# Tuning a nanobody against a WYL domain-containing protein

The target is a bacterial WYL domain-containing protein: MHNILHDSVDVLATFADRRVRPLHMRWNDRNYTIKNVNLVHTAREGQKKIFYFSVSDIANYFKLRLDSETLEWHLVEVYSS

The starting nanobody is: EVQLVESGGGVVQPGGSLRLSCAASGFTISRYAMYWYRQAAGIERELIASITGSGRTLYVDSVKGRFTISRDNSENTMYLQMNSLRAEDTGLYYCAKVIAYFDDSGYVVLKVNYWGQGTLVTVSS

Backbone model:
């Protein structure tokens, strides 16, 4: 199943060595433990830089969007099973 | 041109309360993530609380339930309400404007763009 969306999501990320690495996310009152960060890429929206994190847990693939200035996270893609 | 000015620090007894202010100039505070850090003597600065551009808040476990970050966009000011203060809360408190960027190695990292000067909080009997 593949869903395109723009949902606010709570992401717990490590700041070890100042690196942003998502570890856990909470979406629709469910918690997910992120096992892998598979890809990180950037895009521009006007003068603002956006980071996309393609991540996975044991069953799902998620694409997370991080606004570089507000530090807001959004879930923008979900692939399951 | 960008300045962050902390105020509201002081001496307080255990169990007391203080409200810290971080007045921002040169930018619109609600468009950026803003962080509170503290530094005890002999220790590196540690993150304690953050607020995102949309107003989402996060706290480290040691202050959760006791401290509340907020902001007043009309005053361009961020606040830290500190309740149930303990001796271990003693330290220099800084506000910071923080962004994410790619470093030279291609990792997404957080960078403090601007620090305030700090305001001292002393919790003692």
């Amino acid at each position: 199943m593949h869903n395109i969306l723009h949902d606010s999501v709570d992401v717990l990320a490590t700041f070890a060595d100042r690196r942003v690495r998502p570890l856990h996310m909470r979406w629709n009152d469910r918690n997910y433990t992120i096992k892998n960060v598979n890809l990180v890429h950037t895009a521009r929206e006007g003068q603002k830089k956006i980071f996309y994190f393609s991540v996975s847990d044991i069953a799902n693939y998620f694409k997370l969007r991080l606004d570089s200035e507000t530090l807001e996270w959004h879930l923008v893609e979900v692939y399951s099973s | 041109e960008v300045q962050l000015v902390e105020s509201g620090g002081g001496v307080v007894q255990p169990g007391g309360s203080l409200r810290l202010s971080c007045a921002a100039s040169g930018f619109t505070i609600s468009r950026y993530a803003m962080y509170w850090y503290r530094q005890a003597a002999g220790i590196e600065r540690e993150l304690i609380a953050s607020i995102t551009g949309s107003g989402r808040t996060l706290y480290v476990d040691s202050v959760k339930g006791r401290f509340t970050i907020s902001r007043d966009n009309s005053e361009n000011t961020m606040y830290l309400q500190m309740n149930s203060l303990r001796a271990e809360d003693t330290g220099l408190y800084y506000c910071a404007k923080v962004i994410a960027y790619f470093d030279d190695s291609g990792y997404v990292v957080l960078k403090v763009n601007y620090w305030g000067q700090g305001t001292l909080v002393t919790v003692s009997s």

All structures and binding effects described here are model predictions, and none has been measured in an experiment.

Round 1. Mutating the nanobody's valine 109 to aspartate leaves the ranking about the same. Val109, in the CDR3 loop, rests against the target's Arg18 and Arg19. Aspartate keeps those contacts and forms a salt bridge with Arg19, as does the binder's Asp103, while binder Phe102 loses touch with target Val40. The added charge pairing brings no net gain, so the starting design remains the current lead.

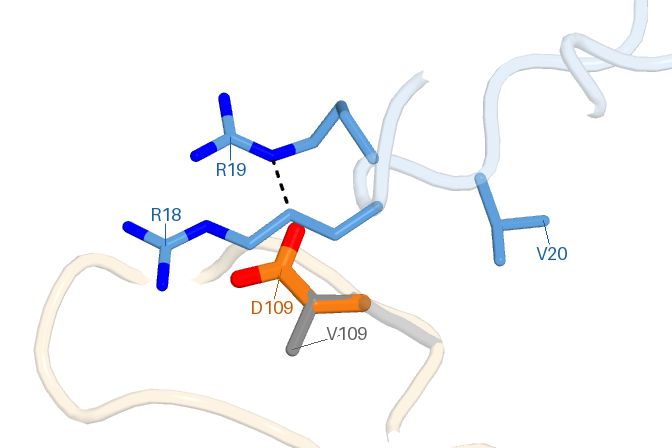
Valine 109 to aspartate, with the old side chain in gray, the new one in orange, and target Arg18, Arg19 and Val20 in blue. These views use one predicted model apiece and draw its polar contacts as dashes; a bond that most other predictions lack is treated as absent in the text.

Round 2. Tyrosine 107 to aspartate, also in CDR3, makes no real difference to the rank. Like the tyrosine, the aspartate lies against target Arg19, and it adds a salt bridge there, while binder Leu47 loses contact with target Phe15. If this arginine is exposed to water, pairing with it may earn little.

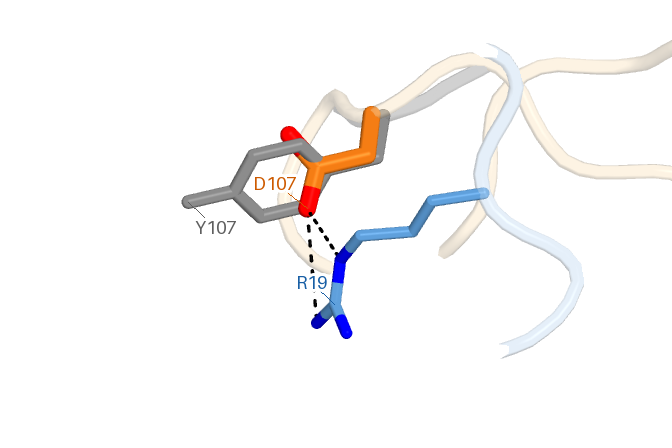
Tyrosine 107 to aspartate, beside target Arg19.

Round 3. Arginine 56 to asparagine, alanine 100 to methionine and tyrosine 107 to aspartate together rank far worse. In the current lead, Arg56 forms a salt bridge with target Asp10, and Ala100 sits against target Phe51 and Ser68, bonding to the serine backbone to backbone. The variant cannot be placed reliably on the target. The lost charge or the bulkier methionine could be responsible, but neither is tested alone.

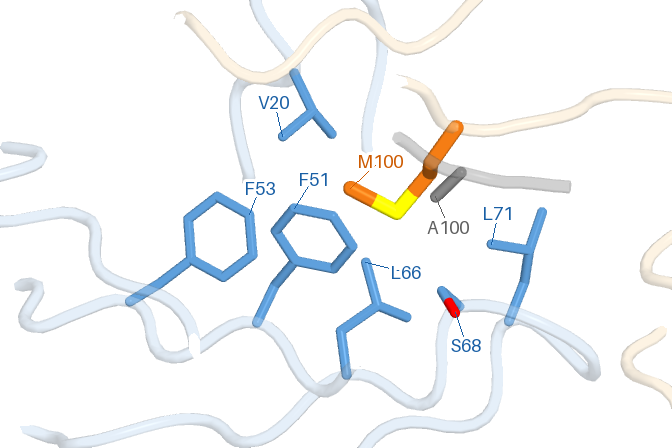
Alanine 100 to methionine, among target Val20, Phe51, Phe53, Leu66, Ser68 and Leu71.

Round 4. With tyrosine 32 to phenylalanine in CDR1, the modelled interaction is essentially unchanged. Either ring leans on target Glu69, so the hydroxyl appears dispensable. Packing lapses between binder Leu47 and target Phe15, and between binder Thr52 and target Glu72. The mutation is not kept.

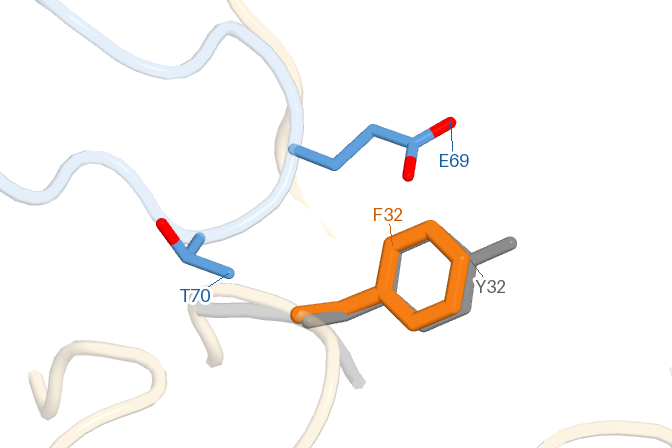
Tyrosine 32 to phenylalanine, near target Glu69 and Thr70.

Round 5. Valine 98 to tryptophan makes the modelled interaction much weaker. This CDR3 valine only grazes target Glu69 and Leu71, yet replacing it leaves no dependable binding pose. A position with little contact may still lack room for a large ring.

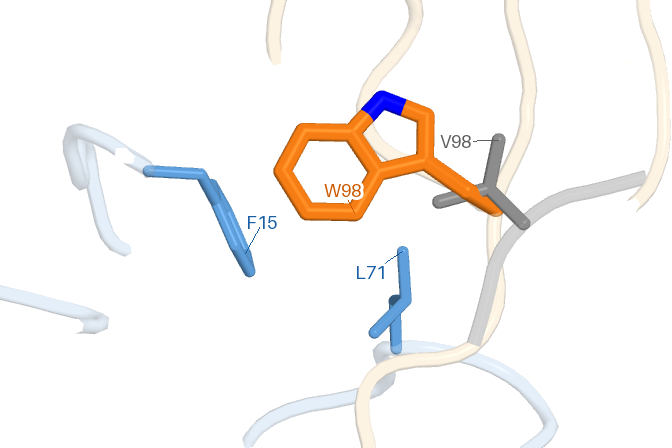
Valine 98 to tryptophan, with target Phe15 and Leu71.

Round 6. Threonine 52 to histidine, in CDR2, ranks level with the current lead and is set aside. Threonine hydrogen-bonds to target Glu72, whereas histidine bonds to the backbone of target Thr70 and lies against Leu71 and Glu72. Binder Gly53 loses its own backbone bond to Thr70, so this looks like an even trade.

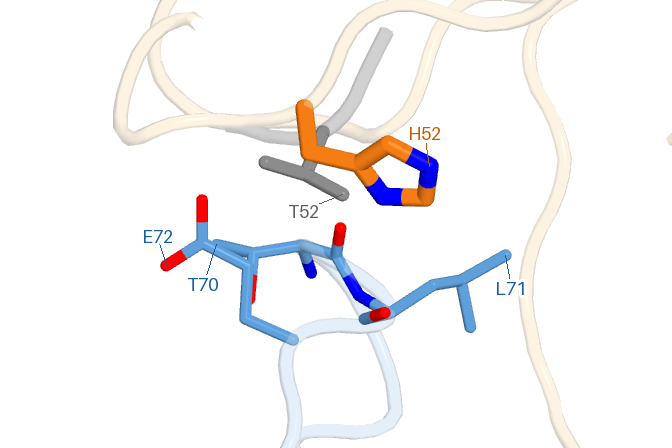
Threonine 52 to histidine, alongside target Thr70, Leu71 and Glu72.

Round 7. Changing alanine 33 to tyrosine gives a design that ranks far worse. Ala33, in CDR1, touches target Leu71 and hydrogen-bonds to target Glu69 through their backbones. With the chains that close, a tyrosine probably does not fit, and no convincing complex emerges.

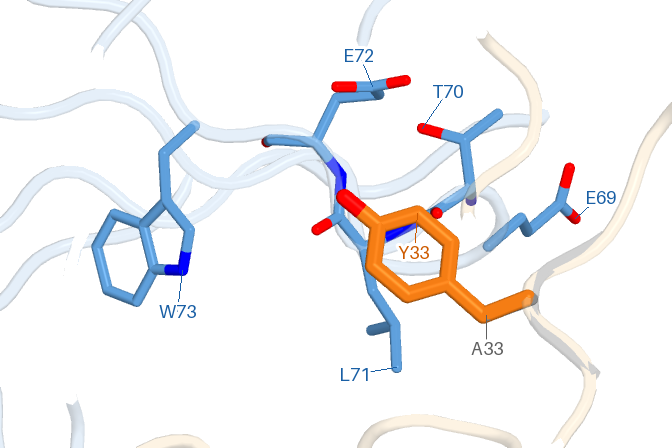
Alanine 33 to tyrosine, laid onto the earlier design's pose beside target Glu69 through Trp73.

Round 8. Tyrosine 101 to threonine ranks better, and this variant becomes the current lead. The CDR3 tyrosine brushes target Arg18 and Phe51, while threonine brushes only Phe51. Binder Phe102 also loses its contact with target Val40. The contacts do not explain the gain.

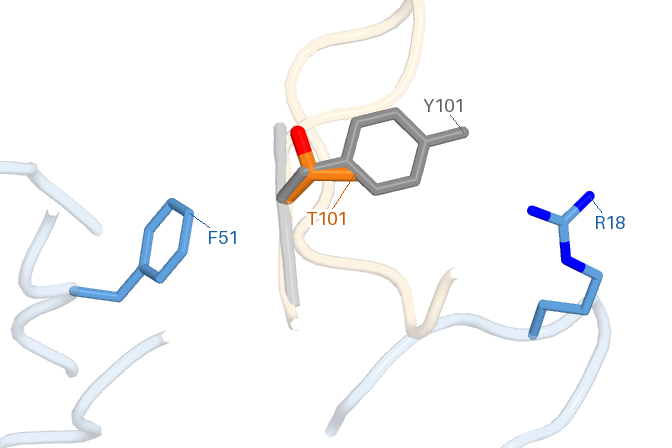
Tyrosine 101 to threonine, with target Arg18 and Phe51.

Round 9. After alanine 33 to lysine, the modelled interaction gets weaker. Lysine still reaches target Leu71, but the backbone bond to target Glu69 is gone. Nearby, binder Tyr35 comes off Leu71, and binder Thr52 and Gly53 lose their hydrogen bonds to target Glu72 and Thr70, respectively. The longer side chain seems to pry this patch apart.

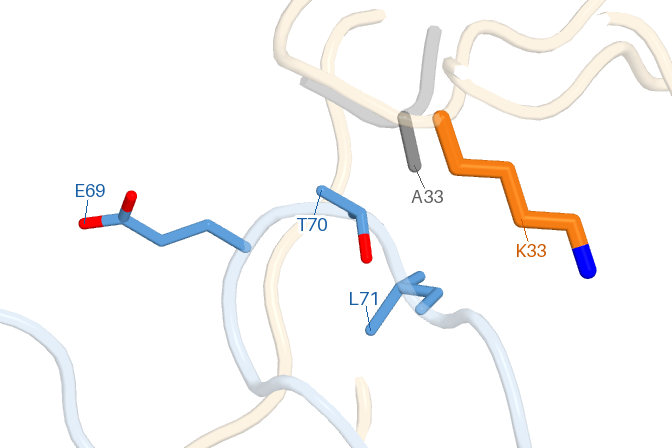
Alanine 33 to lysine, next to target Glu69, Thr70 and Leu71.

Round 10. The combination of arginine 56 to glycine, aspartate 103 to leucine and leucine 110 to methionine ranks far worse. It removes the charges that pair with target Asp10 and Arg19 in the current lead. It also replaces a leucine nestled against target Phe15, Val20 and Leu71. With no trustworthy pose, the damage cannot be assigned to any one mutation.

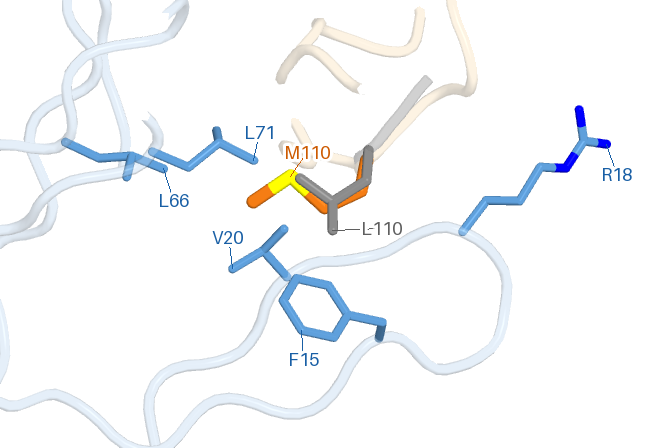
Leucine 110 to methionine, among target Phe15, Arg18, Val20, Leu66 and Leu71.

Round 11. Arginine 31 to threonine, isoleucine 99 to threonine and valine 108 to leucine jointly make the modelled interaction much weaker. Binder Arg31 and Ile99 only skim the target around Glu69, whereas Val108 fits against target Val20, Phe51 and Phe53. That makes the valine mutation a natural suspect, although the pose is uncertain and this round does not isolate it.

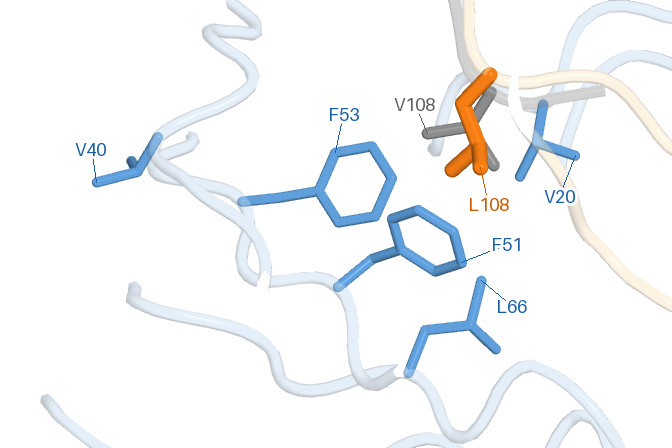
Valine 108 to leucine, with target Val20, Val40, Phe51, Phe53 and Leu66.

Round 12. A variant carrying alanine 100 to isoleucine, threonine 101 to serine and tyrosine 107 to phenylalanine ranks far worse. Its placement is too uncertain to read contacts from. As in round 3, a larger residue replaces the alanine beside target Phe51 and Ser68. Crowding is plausible, but the accompanying mutations may contribute.

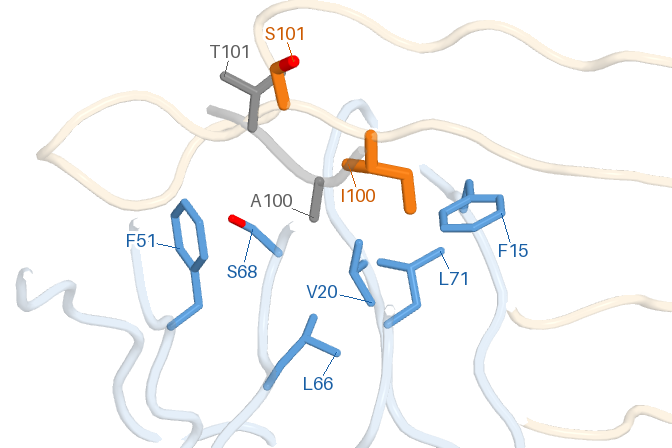
Alanine 100 to isoleucine and threonine 101 to serine, with target residues including Phe51, Ser68 and Leu71.

Round 13. With tyrosine 32 to phenylalanine, leucine 58 to lysine and isoleucine 99 to threonine, the modelled interaction gets stronger, and all three join the current lead. Phe32 keeps the ring contact with target Glu69, and Thr99 settles against that glutamate, which isoleucine only skimmed. Lys58 hydrogen-bonds to the backbone of target Val11, whereas leucine had no steady partner. Binder Phe102 also regains target Val40. The credit belongs to the set.

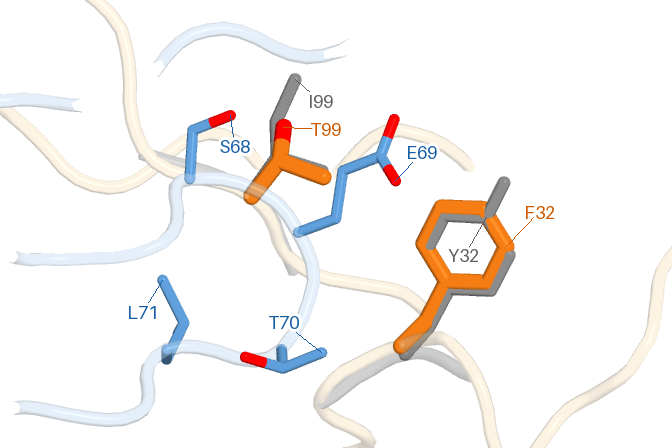
Isoleucine 99 to threonine and tyrosine 32 to phenylalanine, beside target Ser68 through Leu71.

Round 14. Valine 108 to tyrosine ranks far worse. The valine shares a backbone hydrogen bond with target Val20 and sits on the hydrophobic patch formed by Val20, Phe51 and Phe53. Tyrosine yields no reliable pose, probably because it is too large for that spot.

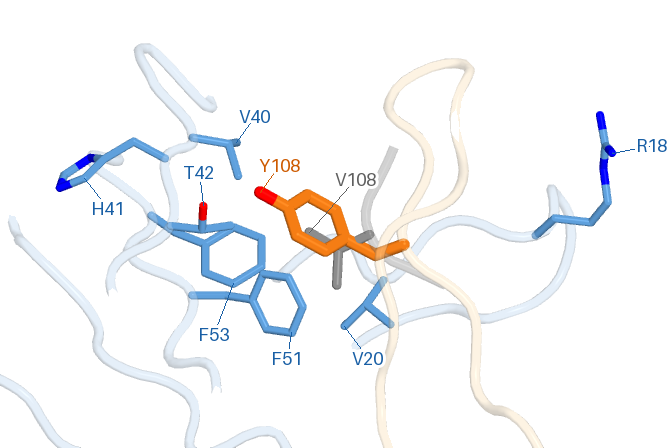
Valine 108 to tyrosine, with target residues including Val20, Val40, Phe51 and Phe53.

Round 15. Lysine 58 to tyrosine hardly moves the ranking, so lysine stays. The hydrogen bond to target Val11 disappears, and tyrosine finds no lasting contact in its place. This suggests that the bond matters little to the gain in round 13.

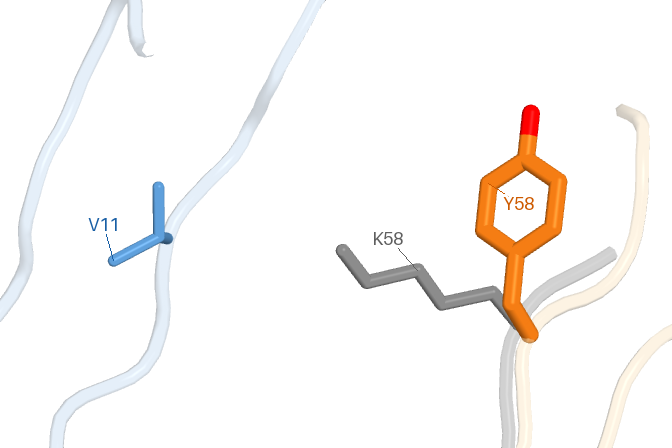
Lysine 58 to tyrosine, near target Val11.

Round 16. Glycine 53 to alanine leaves the modelled interaction about as strong as before. Alanine preserves the backbone bond to target Thr70, rests against that residue and bonds through its backbone to target Glu72, while binder Ser54 stops packing against Glu72. A methyl group seems to fit without helping, and the current lead keeps glycine.

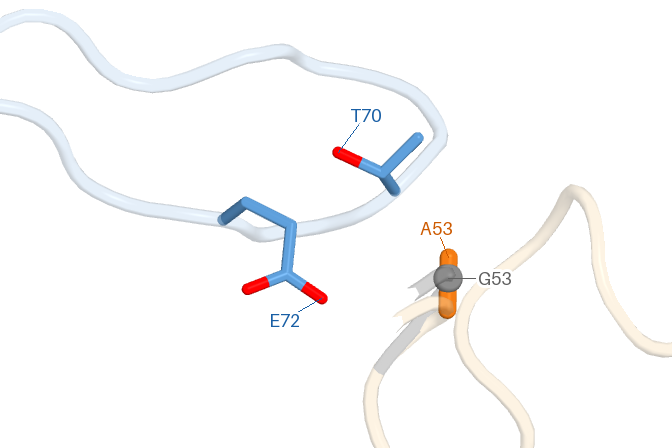
Glycine 53 to alanine, with target Thr70 and Glu72.

Round 17. Mutating alanine 33 to leucine makes the design rank far worse. Leucine might seem a good hydrophobic partner for target Leu71, which the alanine touches, but no credible pose results. Aromatic, charged and aliphatic replacements have all lost ground here, pointing to size as the likely problem.

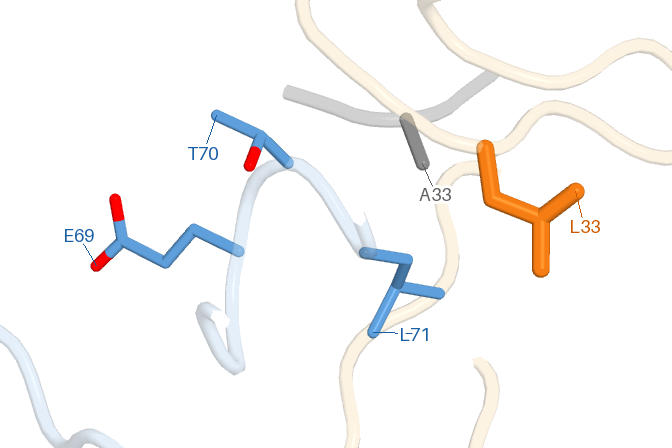
Alanine 33 to leucine, beside target Glu69, Thr70 and Leu71.

Round 18. Phenylalanine 102 to glutamate strengthens the modelled interaction and enters the current lead. The CDR3 phenylalanine lies across target Val40, Thr42 and Phe51. Glutamate still touches Phe51, but also hydrogen-bonds to Thr42 and forms a salt bridge with target Lys49, so it appears to suit the polar groups here better. Elsewhere, target Phe15 gains contact with binder Lys58 and loses it with binder Leu110.

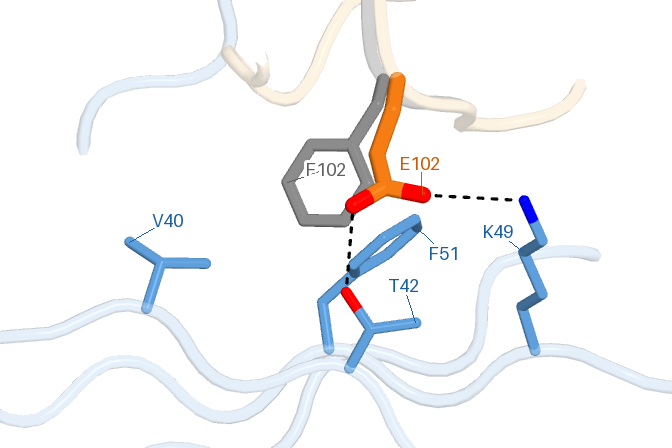
Phenylalanine 102 to glutamate, among target Val40, Thr42, Lys49 and Phe51.

Round 19. Valine 108 to leucine, this time alone, ranks far worse. Leucine keeps the backbone bond to target Val20 and the contacts with Val20, Phe51 and Phe53. However, binder Leu47 and Lys58 come off target Phe15, and binder Glu102 loses its bond to target Thr42. Binder Asp103 now pairs with target Arg19 and binder Leu110 returns to Phe15, without making up the loss. The extra carbon may be shifting how the whole nanobody sits.

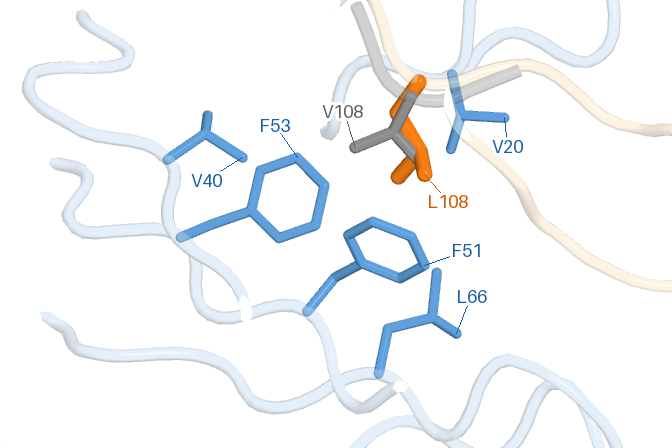
Valine 108 to leucine, surrounded by target Val20, Val40, Phe51, Phe53 and Leu66.

The best design overall comes from round 18. It carries tyrosine 32 to phenylalanine, leucine 58 to lysine, isoleucine 99 to threonine, tyrosine 101 to threonine and phenylalanine 102 to glutamate. It ranks far better than the start, and confidence in its predicted interface is moderate.

Its sequence is: EVQLVESGGGVVQPGGSLRLSCAASGFTISRFAMYWYRQAAGIERELIASITGSGRTKYVDSVKGRFTISRDNSENTMYLQMNSLRAEDTGLYYCAKVTATEDDSGYVVLKVNYWGQGTLVTVSS

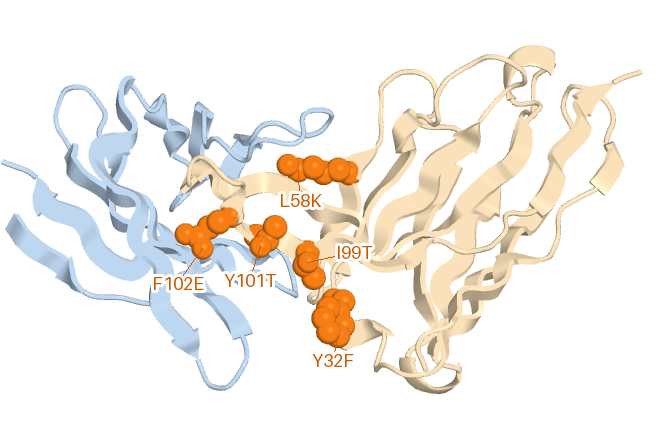
The final complex, with the target in pale blue, the binder in pale orange, and side chains that differ from the start as orange spheres.

The predictions favor a binder that lays its backbone close to the target's loops. Binder Ala33, Gly53 and Ala100 bond to the backbone of target Ser68 through Thr70, while binder Val108 and Leu110 do the same at target Val20 and Arg18. Compact, nonpolar side chains suit the neighboring hydrophobic surface, most clearly alanine at binder position 33 and valine at 108. Keeping the binder's Ala100, Leu110 and Arg56, which pairs with target Asp10, also looks prudent, though these change only in combinations.

Around that core, the predictions favor glutamate at binder position 102, facing target Thr42 and Lys49, along with threonine at 101 and the trio of Phe32, Lys58 and Thr99. Binder positions 52, 53 and 58 tolerate the alternatives tried, and acids at 107 or 109 pair with target Arg19 for no predicted gain. The main thing to avoid is added bulk at binder positions 33 and 108, and probably 100, or a large ring at 98.